The target is a polymerase beta nucleotidyltransferase domain-containing protein from Spirochaetota.

Target sequence: MKPKPDALDIGLGPGILQKLNGVFVAYEGIEAVVLYGSRAKGTYHAGSDIDITIKGEGITDSLVGKIGEDLDDLLLPYTFDISSWARIDNAELRGHIERVGIVIYQKS

Starting antibody Fv, numbered sequentially along each chain: VH: QVQLVQSGAEVKKPGASVKVSCKAFGYTFNDIYLHWVRQAPGQGLEWVGWIKTNNGKTKYAQKFQGRVTMTRDTSISTAYMELSRLRSDDTAVYYCARLYYDPDGFEVYVWGQGTMVTVSS VL: DIQMTQSPSSVSASVGDRVTIACRASQDINIFVNWYQQRPGKAPQLLIYAASRLHSGVPSRFSGSGSGTDFTLTINSLQPEDFATYYCQQFWRTPLTFGGGTKLEIK

Here is the predicted structure of the unmutated complex.
Amino acid sequence: MKPKPDALDIGLGPGILQKLNGVFVAYEGIEAVVLYGSRAKGTYHAGSDIDITIKGEGITDSLVGKIGEDLDDLLLPYTFDISSWARIDNAELRGHIERVGIVIYQKS
Amino acid sequence: QVQLVQSGAEVKKPGASVKVSCKAFGYTFNDIYLHWVRQAPGQGLEWVGWIKTNNGKTKYAQKFQGRVTMTRDTSISTAYMELSRLRSDDTAVYYCARLYYDPDGFEVYVWGQGTMVTVSS
Amino acid sequence: DIQMTQSPSSVSASVGDRVTIACRASQDINIFVNWYQQRPGKAPQLLIYAASRLHSGVPSRFSGSGSGTDFTLTINSLQPEDFATYYCQQFWRTPLTFGGGTKLEIK
Repeated sequence: MKPKPDALDIGLGPGILQKLNGVFVAYEGIEAVVLYGSRAKGTYHAGSDIDITIKGEGITDSLVGKIGEDLDDLLLPYTFDISSWARIDNAELRGHIERVGIVIYQKS
Repeated sequence: QVQLVQSGAEVKKPGASVKVSCKAFGYTFNDIYLHWVRQAPGQGLEWVGWIKTNNGKTKYAQKFQGRVTMTRDTSISTAYMELSRLRSDDTAVYYCARLYYDPDGFEVYVWGQGTMVTVSS
Repeated sequence: DIQMTQSPSSVSASVGDRVTIACRASQDINIFVNWYQQRPGKAPQLLIYAASRLHSGVPSRFSGSGSGTDFTLTINSLQPEDFATYYCQQFWRTPLTFGGGTKLEIK
């Protein structure tokens, strides 16, 4: 997986990334958040979704739901597709994330 | 350049409803939130809520929950705020404000001119 | 809810003076503060966003600083058109909240 990107590489400015990271840091169980999909491949358009998968301890469907609510409160002009890495069993999707995934948040 | 033009002043009796419109001119499809903010005479600014222009989803400040309805008509680039069961303390200038993002991804707001709503017996 | 406490509530100053207005958030809001100028009878106008970024067309005598909970708007060398009311506003998350305002009056 790639290191945290320059904002221009994924169409998300540093202000947007700061807001996202402000949500993630509030959750101790999050070890990393990985961006994938069109933004990670550089094929996005202005309205493209933000596809992320969350790595860490105890990333349940309930916690994913809570994180989604917190992201909605940030007033960002994007739709988020949020999943738990540990709960992805689709091999094609896991392969895609491993090939093109970009780490946008890492627990220090 | 985005401009927001609001409907004209309204005078209402307590218990009535008012519907304020906000029409957007110019192009910014990155701006999907339209906010409503009010200011009572001589007072500060108070957030009422937002509507997402692309899907109609809303969020209201708890104070207004149950009395405010925000809608939009994307075909004419117009948003509406309706406030019901009006009270004298709802007398205020109501502003719409559209959120957009600068090139670095920081939030910037553009404001309408305001609509005075007066609630008096 | 995030409370924004603004001080002073009013200030009297002369043309050419330097004025500093403070805003304190009830919790950490990073840099997500806007500053607005409002003249009587007009809509608020954005001056500063993201704590320190100057909005297009705003004179360089305006500046903003701070992060976390404590934020400052500074006006260097006041001009006659600067006599207005100033508001801070957090946009970290909903509900959006504003400071109580600072009325800047000519001495």

Every structure and outcome here reflects a computed prediction of the interface, and none comes from an experiment.

The first candidate, heavy-chain I32Q, is predicted to be harmless but brings no gain. Neither isoleucine nor glutamine at this CDR-H1 position keeps steady contact with the target, which may be why a polar side chain can stand in for a hydrophobic one. The starting design remains the parent sequence, the best so far and the base for the next candidate.

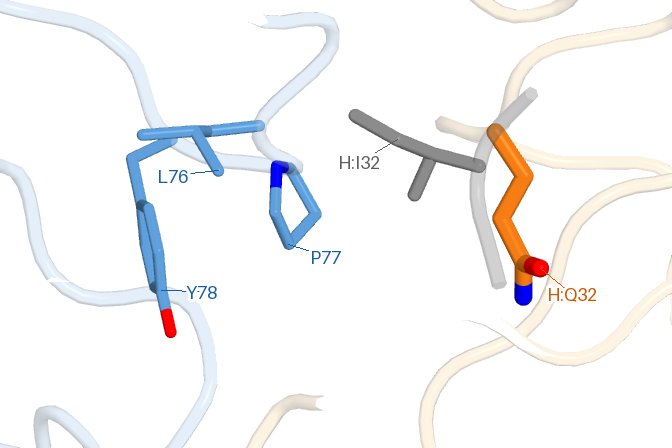
Heavy-chain I32Q, with the old side chain in gray, the new one in orange, and target Leu76, Pro77 and Tyr78 in blue. Here and below, any dashes link polar atoms that lie close in one sampled model; only those that persist from model to model count as bonds in the text.

Heavy-chain N30E, also in CDR-H1, scores about level with the parent sequence and is not kept. The asparagine has no lasting partner on the target, and the longer, negatively charged glutamate finds none either.

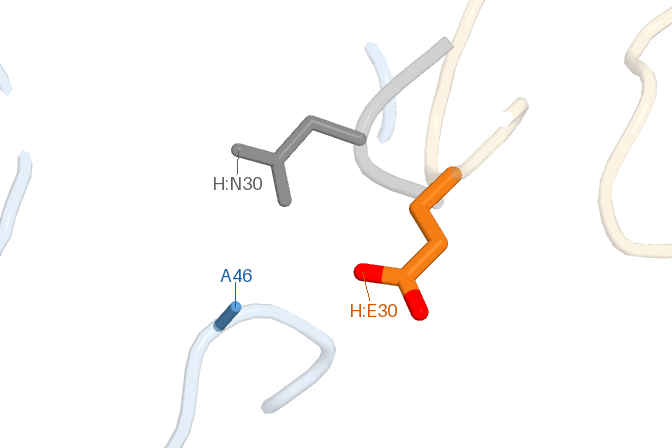
Heavy-chain N30E, shown with target Ala46.

With light-chain W92F, predicted affinity is essentially unchanged. In CDR-L3, the tryptophan rests against target Lys19 and Gly22, while the smaller phenylalanine retains only Gly22. A single aromatic ring appears sufficient on this helix face, but the parent sequence stays as it is.

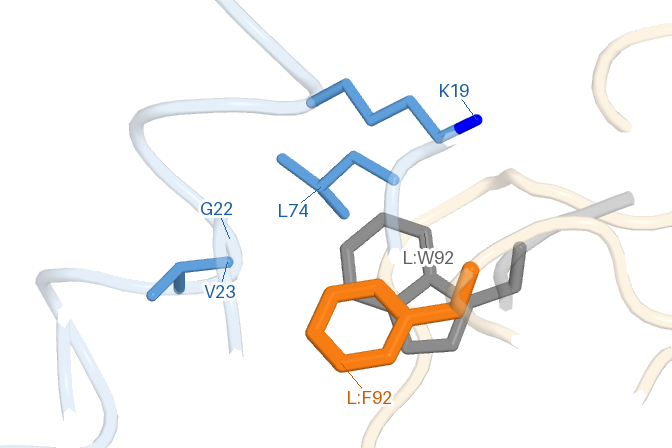
Light-chain W92F, with target Lys19, Gly22, Val23 and Leu74.

Heavy-chain L99Y is predicted to bind better and becomes the parent sequence. The CDR-H3 leucine only grazes target Leu75, whereas tyrosine hydrogen-bonds to the backbone of that loop residue. Heavy-chain Tyr101 gives up its own bond to the same backbone and its contact with target Leu76, and heavy-chain His35 leaves target Leu75. Light-chain Trp92 picks up target Val23. The longer, hydroxyl-tipped side chain plausibly anchors the target loop better than the arrangement it displaces.

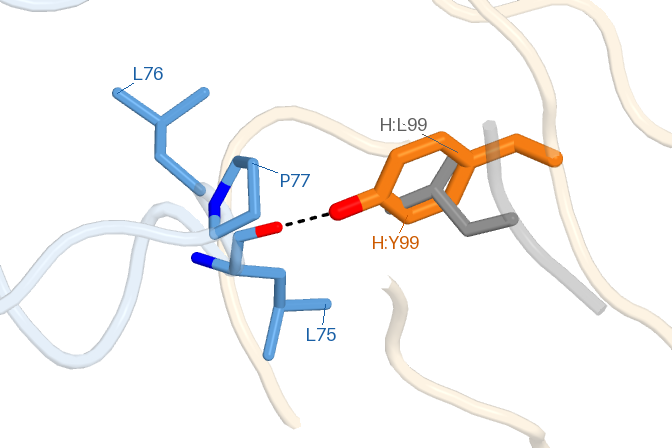
Heavy-chain L99Y, with target Leu75, Leu76 and Pro77.

The replacement F106W in the heavy chain is predicted to be neutral and is set aside. Phenylalanine at this CDR-H3 position lies against target Gly15, and tryptophan extends the contact to target Gln18. The larger ring fits, but the extra surface seems to add little.

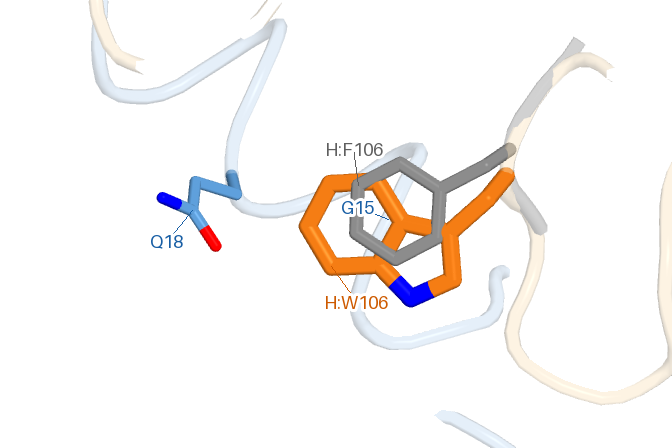
Heavy-chain F106W, with target Gly15 and Gln18.

Heavy-chain G105M also scores about the same as the parent sequence, which is retained. The CDR-H3 glycine forms a main-chain hydrogen bond with target Ile16; methionine instead leans on target Leu12 and Gly13, and the antibody shifts position. Heavy-chain Tyr101, Asp104 and Phe106 lose contacts around target Gly15 and Ile16. In exchange, heavy-chain Tyr33 and Lys52 engage target Asp72, and heavy-chain His35 returns to target Leu75. These gains and losses may roughly cancel.

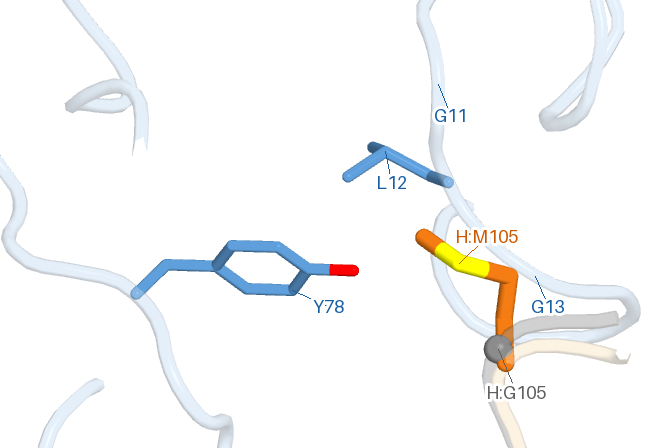
Heavy-chain G105M, with the old binder laid onto the new pose and target Gly11, Leu12, Gly13 and Tyr78 drawn.

A candidate combining heavy-chain Y99D/light-chain R93N scores below the parent sequence and is dropped. Beforehand, the tyrosine bonds to the backbone of target Leu75, while the CDR-L3 arginine lies against target Asp70 and Asp73 and forms a salt bridge with Asp70. Afterwards, the complex cannot be modelled reliably enough to read contacts. Both replacements make the antibody more negative near an acidic stretch of the target, a possible cause, but this candidate cannot separate their effects.

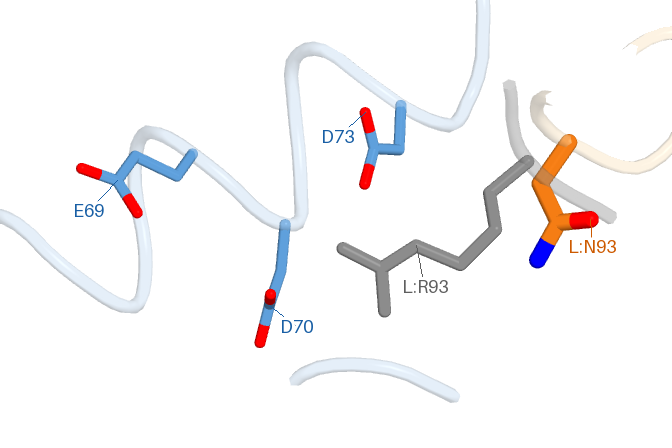
Light-chain R93N, with target Glu69, Asp70 and Asp73.

Predicted affinity is higher for heavy-chain I32Q/light-chain W92F, and both replacements carry forward. Heavy-chain Gln32 brushes target Pro77, where isoleucine has no steady contact. Light-chain Phe92 keeps the tryptophan's contacts with target Lys19, Gly22 and Leu74 but loses Val23. These small differences do not explain the gain. Each replacement is neutral alone in the starting design, which lacks heavy-chain Tyr99, so neither can take the credit.

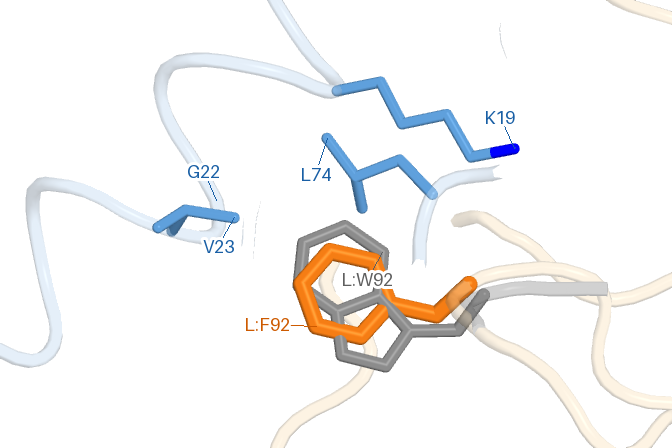
Light-chain W92F, shown with target Lys19, Gly22, Val23 and Leu74.

Heavy-chain G105Y is predicted to be harmful and is not adopted. Glycine here lightly touches target Gly15 and Ile16, while tyrosine finds no stable partner and the antibody settles differently. Heavy-chain Tyr99 loses its bond to target Leu75, and heavy-chain Asp104 lets go of target Pro14 and Gly15. New contacts, including a salt bridge from heavy-chain Lys57 to target Asp72, apparently fail to compensate. Since flexible methionine is tolerated, the difficulty may be the rigid bulk of the ring.

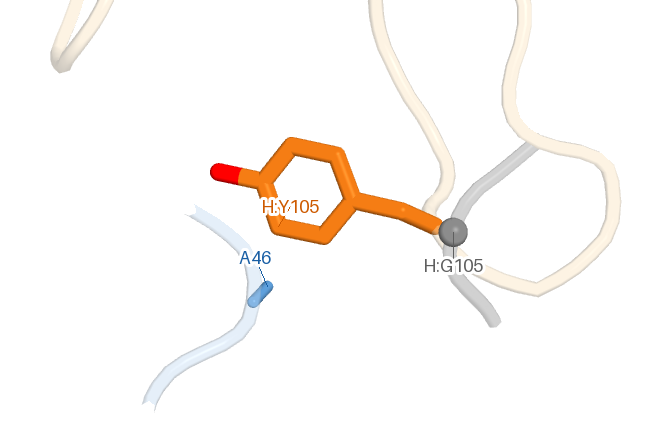
Heavy-chain G105Y, with the old binder laid onto the new pose and target Ala46 drawn.

Light-chain R93N, now on its own, is predicted to bind worse, so arginine stays. In the current parent sequence it forms salt bridges with target Asp70 and Asp73. Asparagine still rests on Asp73, but it is short and uncharged, and the loss of charge pairing is the likely cost.

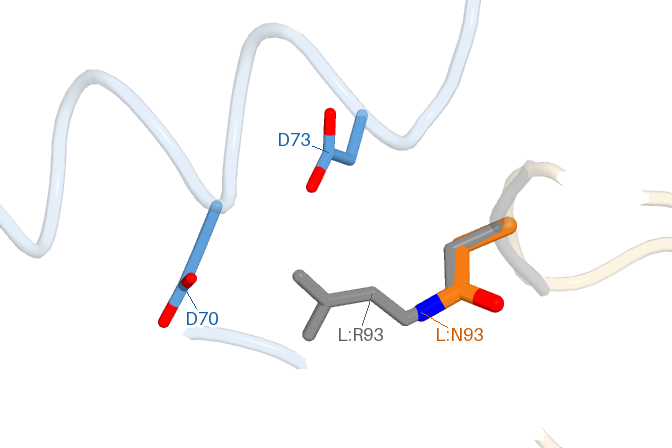
Light-chain R93N, with target Asp70 and Asp73.

Heavy-chain E107P scores far below the parent sequence and is rejected. The CDR-H3 glutamate forms a salt bridge with target Lys19, whereas proline holds on to nothing. Heavy-chain Asp104 also parts from target Pro14, and light-chain Ile31 from target Gln18, although light-chain Thr94 gains a hydrogen bond to target Asp73. The missing charge probably matters, and proline's constrained backbone may distort the loop as well.

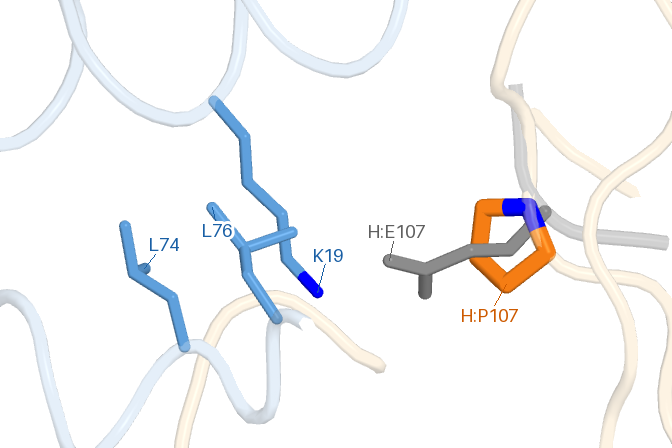
Heavy-chain E107P, with target Lys19, Leu74 and Leu76.

For light-chain R93G, predicted affinity is much lower, and the parent sequence stands. Glycine has no side chain to pair with target Asp70 and Asp73, and the prediction yields no dependable binding arrangement. The penalty exceeds that of asparagine, perhaps because glycine also forfeits side-chain packing against Asp73 and loosens CDR-L3.

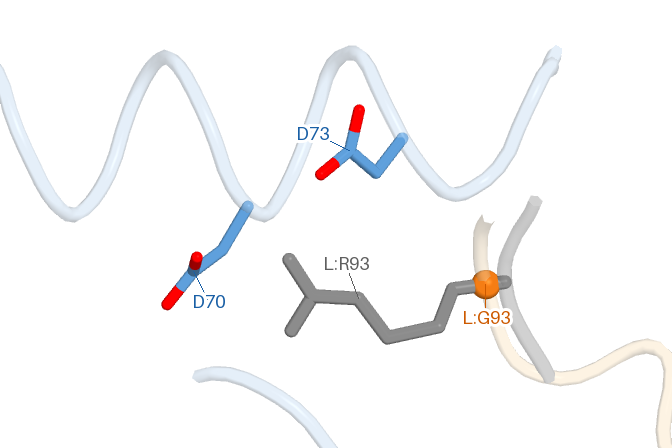
Light-chain R93G, with target Asp70 and Asp73.

Light-chain N30F scores far above the parent sequence and takes its place. The CDR-L1 asparagine touches and hydrogen-bonds to target Gln18; phenylalanine instead lies over target Gly22 and Val25, farther along the helix. A glycine leaves a helix surface open, and with valine nearby it offers a plausible seat for a flat hydrophobic ring. Covering this patch seems to outweigh the loss of both the hydrogen bond and the contact between heavy-chain Asp104 and target Pro14.

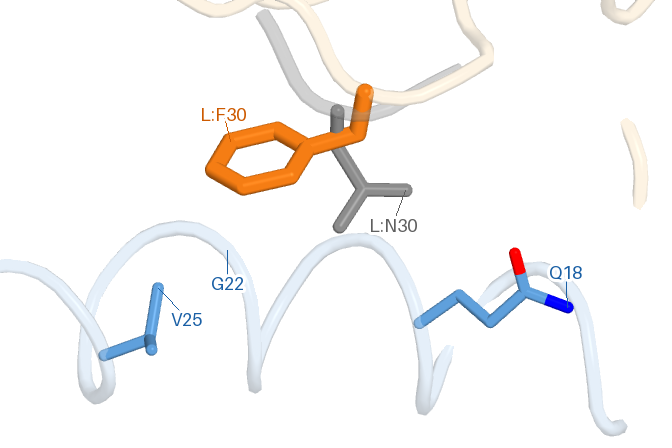
Light-chain N30F, with target Gln18, Gly22 and Val25.

The light-chain pair F91Y/F92D is predicted to be very harmful and is discarded. In the parent sequence, light-chain Phe91 hydrogen-bonds through its backbone to target Lys19, and light-chain Phe92 covers target Lys19, Gly22 and Leu74. The candidate's placement is too uncertain to describe. Putting a carboxylate where either tryptophan or phenylalanine fits could be costly, but the hydroxyl added at position 91 may contribute too.

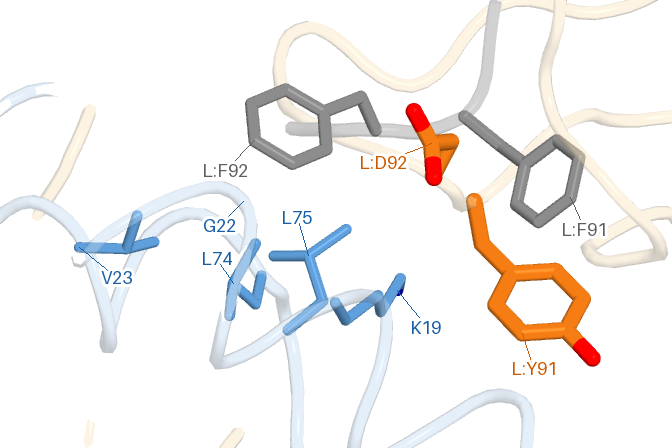
Light-chain F91Y/F92D, with target Lys19, Gly22, Val23, Leu74 and Leu75.

Heavy-chain Y99L, a return to the starting residue, is predicted to bind far worse, so tyrosine remains. Leucine cannot supply the side-chain hydrogen bond to the backbone of target Leu75 and only skims that residue. Heavy-chain His35 and Tyr101 resume their contacts with it, and heavy-chain Lys59 pairs with target Asp73, yet these appear to be poor substitutes.

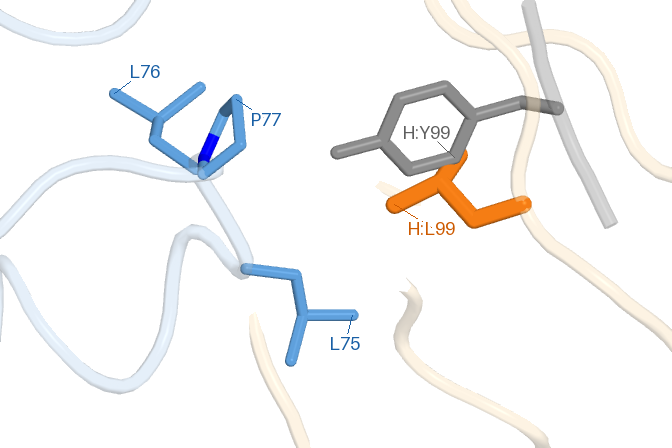
Heavy-chain Y99L, with target Leu75, Leu76 and Pro77.

Light-chain F32S lowers predicted affinity sharply and is not carried forward. This CDR-L1 phenylalanine sits against target Gln18 and Lys19, whose long side chains offer nonpolar surface despite their polar tips. With serine, no trustworthy model of the complex emerges. A small polar residue probably leaves that part of the helix uncovered.

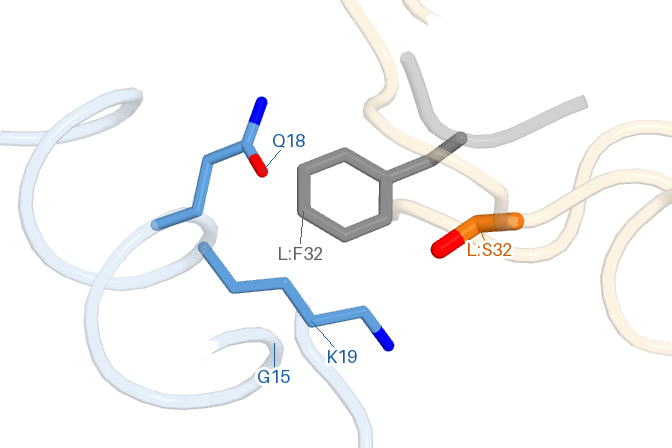
Light-chain F32S, with target Gly15, Gln18 and Lys19.

Heavy-chain Y99F scores below the parent sequence and is not kept. Phenylalanine preserves the ring but lacks the hydroxyl, so the bond to the backbone of target Leu75 gives way to glancing contacts with Leu75 and Pro77. Heavy-chain Asp104 regains target Pro14. The decline suggests that the hydroxyl matters, and the steeper one with leucine suggests that the ring contributes too.

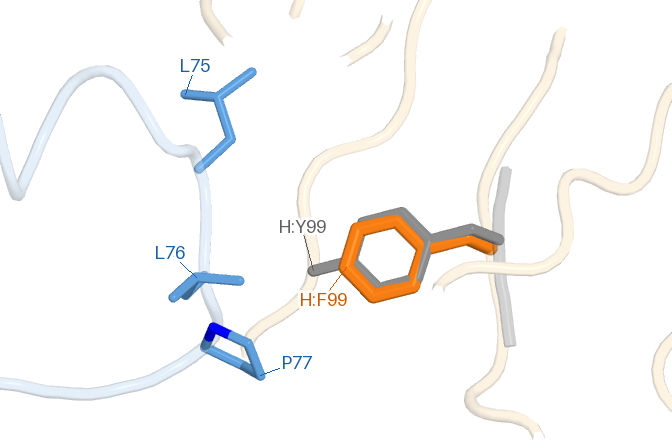
Heavy-chain Y99F, with target Leu75, Leu76 and Pro77.

Heavy-chain E107P, tried on the parent sequence that now carries light-chain Phe30, is again predicted to bind much worse and is left out. The salt bridge to target Lys19 disappears, and proline makes no steady contact. Heavy-chain Tyr101 and Gly105 detach from target Ile16, and light-chain Phe30 from target Val25. Heavy-chain His35, Lys57 and Lys59 gain contacts with target Leu75, Asp72 and Asp73, respectively. The side effects differ between the two proline candidates, which points to their shared change at position 107 as the likely cause.

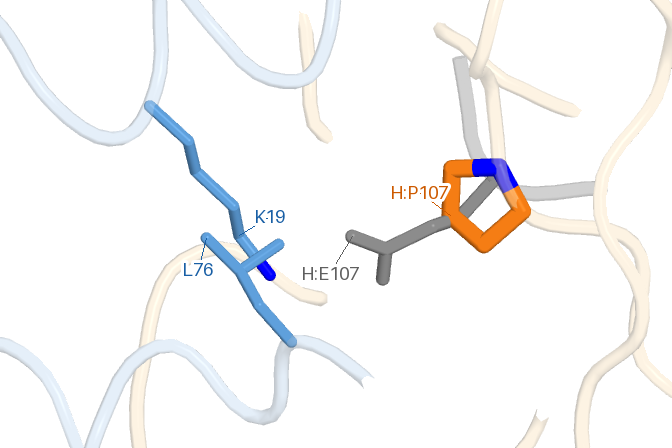
Heavy-chain E107P, with target Lys19 and Leu76.

The best design overall carries heavy-chain I32Q/L99Y and light-chain N30F/W92F. It is predicted to bind far better than the starting design, and its interface is modelled with confidence.

Final sequence: VH: QVQLVQSGAEVKKPGASVKVSCKAFGYTFNDQYLHWVRQAPGQGLEWVGWIKTNNGKTKYAQKFQGRVTMTRDTSISTAYMELSRLRSDDTAVYYCARYYYDPDGFEVYVWGQGTMVTVSS VL: DIQMTQSPSSVSASVGDRVTIACRASQDIFIFVNWYQQRPGKAPQLLIYAASRLHSGVPSRFSGSGSGTDFTLTINSLQPEDFATYYCQQFFRTPLTFGGGTKLEIK

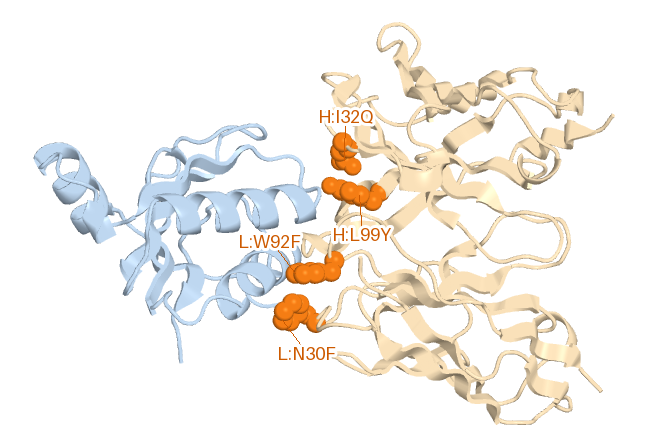
The whole final complex, with the target in pale blue, the antibody in pale orange and the side chains that differ from the start as orange spheres.

The predictions favor a binder that holds both the target helix around Lys19 and the target stretch from Asp70 to Pro77. Along the helix, they favor aromatic side chains at light-chain positions 30, 32 and 92, which together cover target Gln18, Lys19, Gly22 and Val25, with glutamate at heavy-chain 107 to pair with Lys19. On the other stretch, they favor arginine at light-chain 93 against target Asp70 and Asp73, and tyrosine at heavy-chain 99 to reach the backbone of target Leu75, a residue also contacted by heavy-chain Tyr33 and Trp50. Heavy-chain Gln32 is predicted to help only alongside light-chain Phe92, while glutamate at heavy-chain 30, methionine at 105 and tryptophan at 106 are tolerated without benefit.

The predictions argue against removing the charge at light-chain 93, placing proline at heavy-chain 107 or tyrosine at heavy-chain 105, shrinking light-chain Phe32 to serine, and combining light-chain F91Y/F92D. At heavy-chain 99 they disfavor the purely hydrophobic leucine and phenylalanine, preferring a side chain that offers both a ring and a hydroxyl.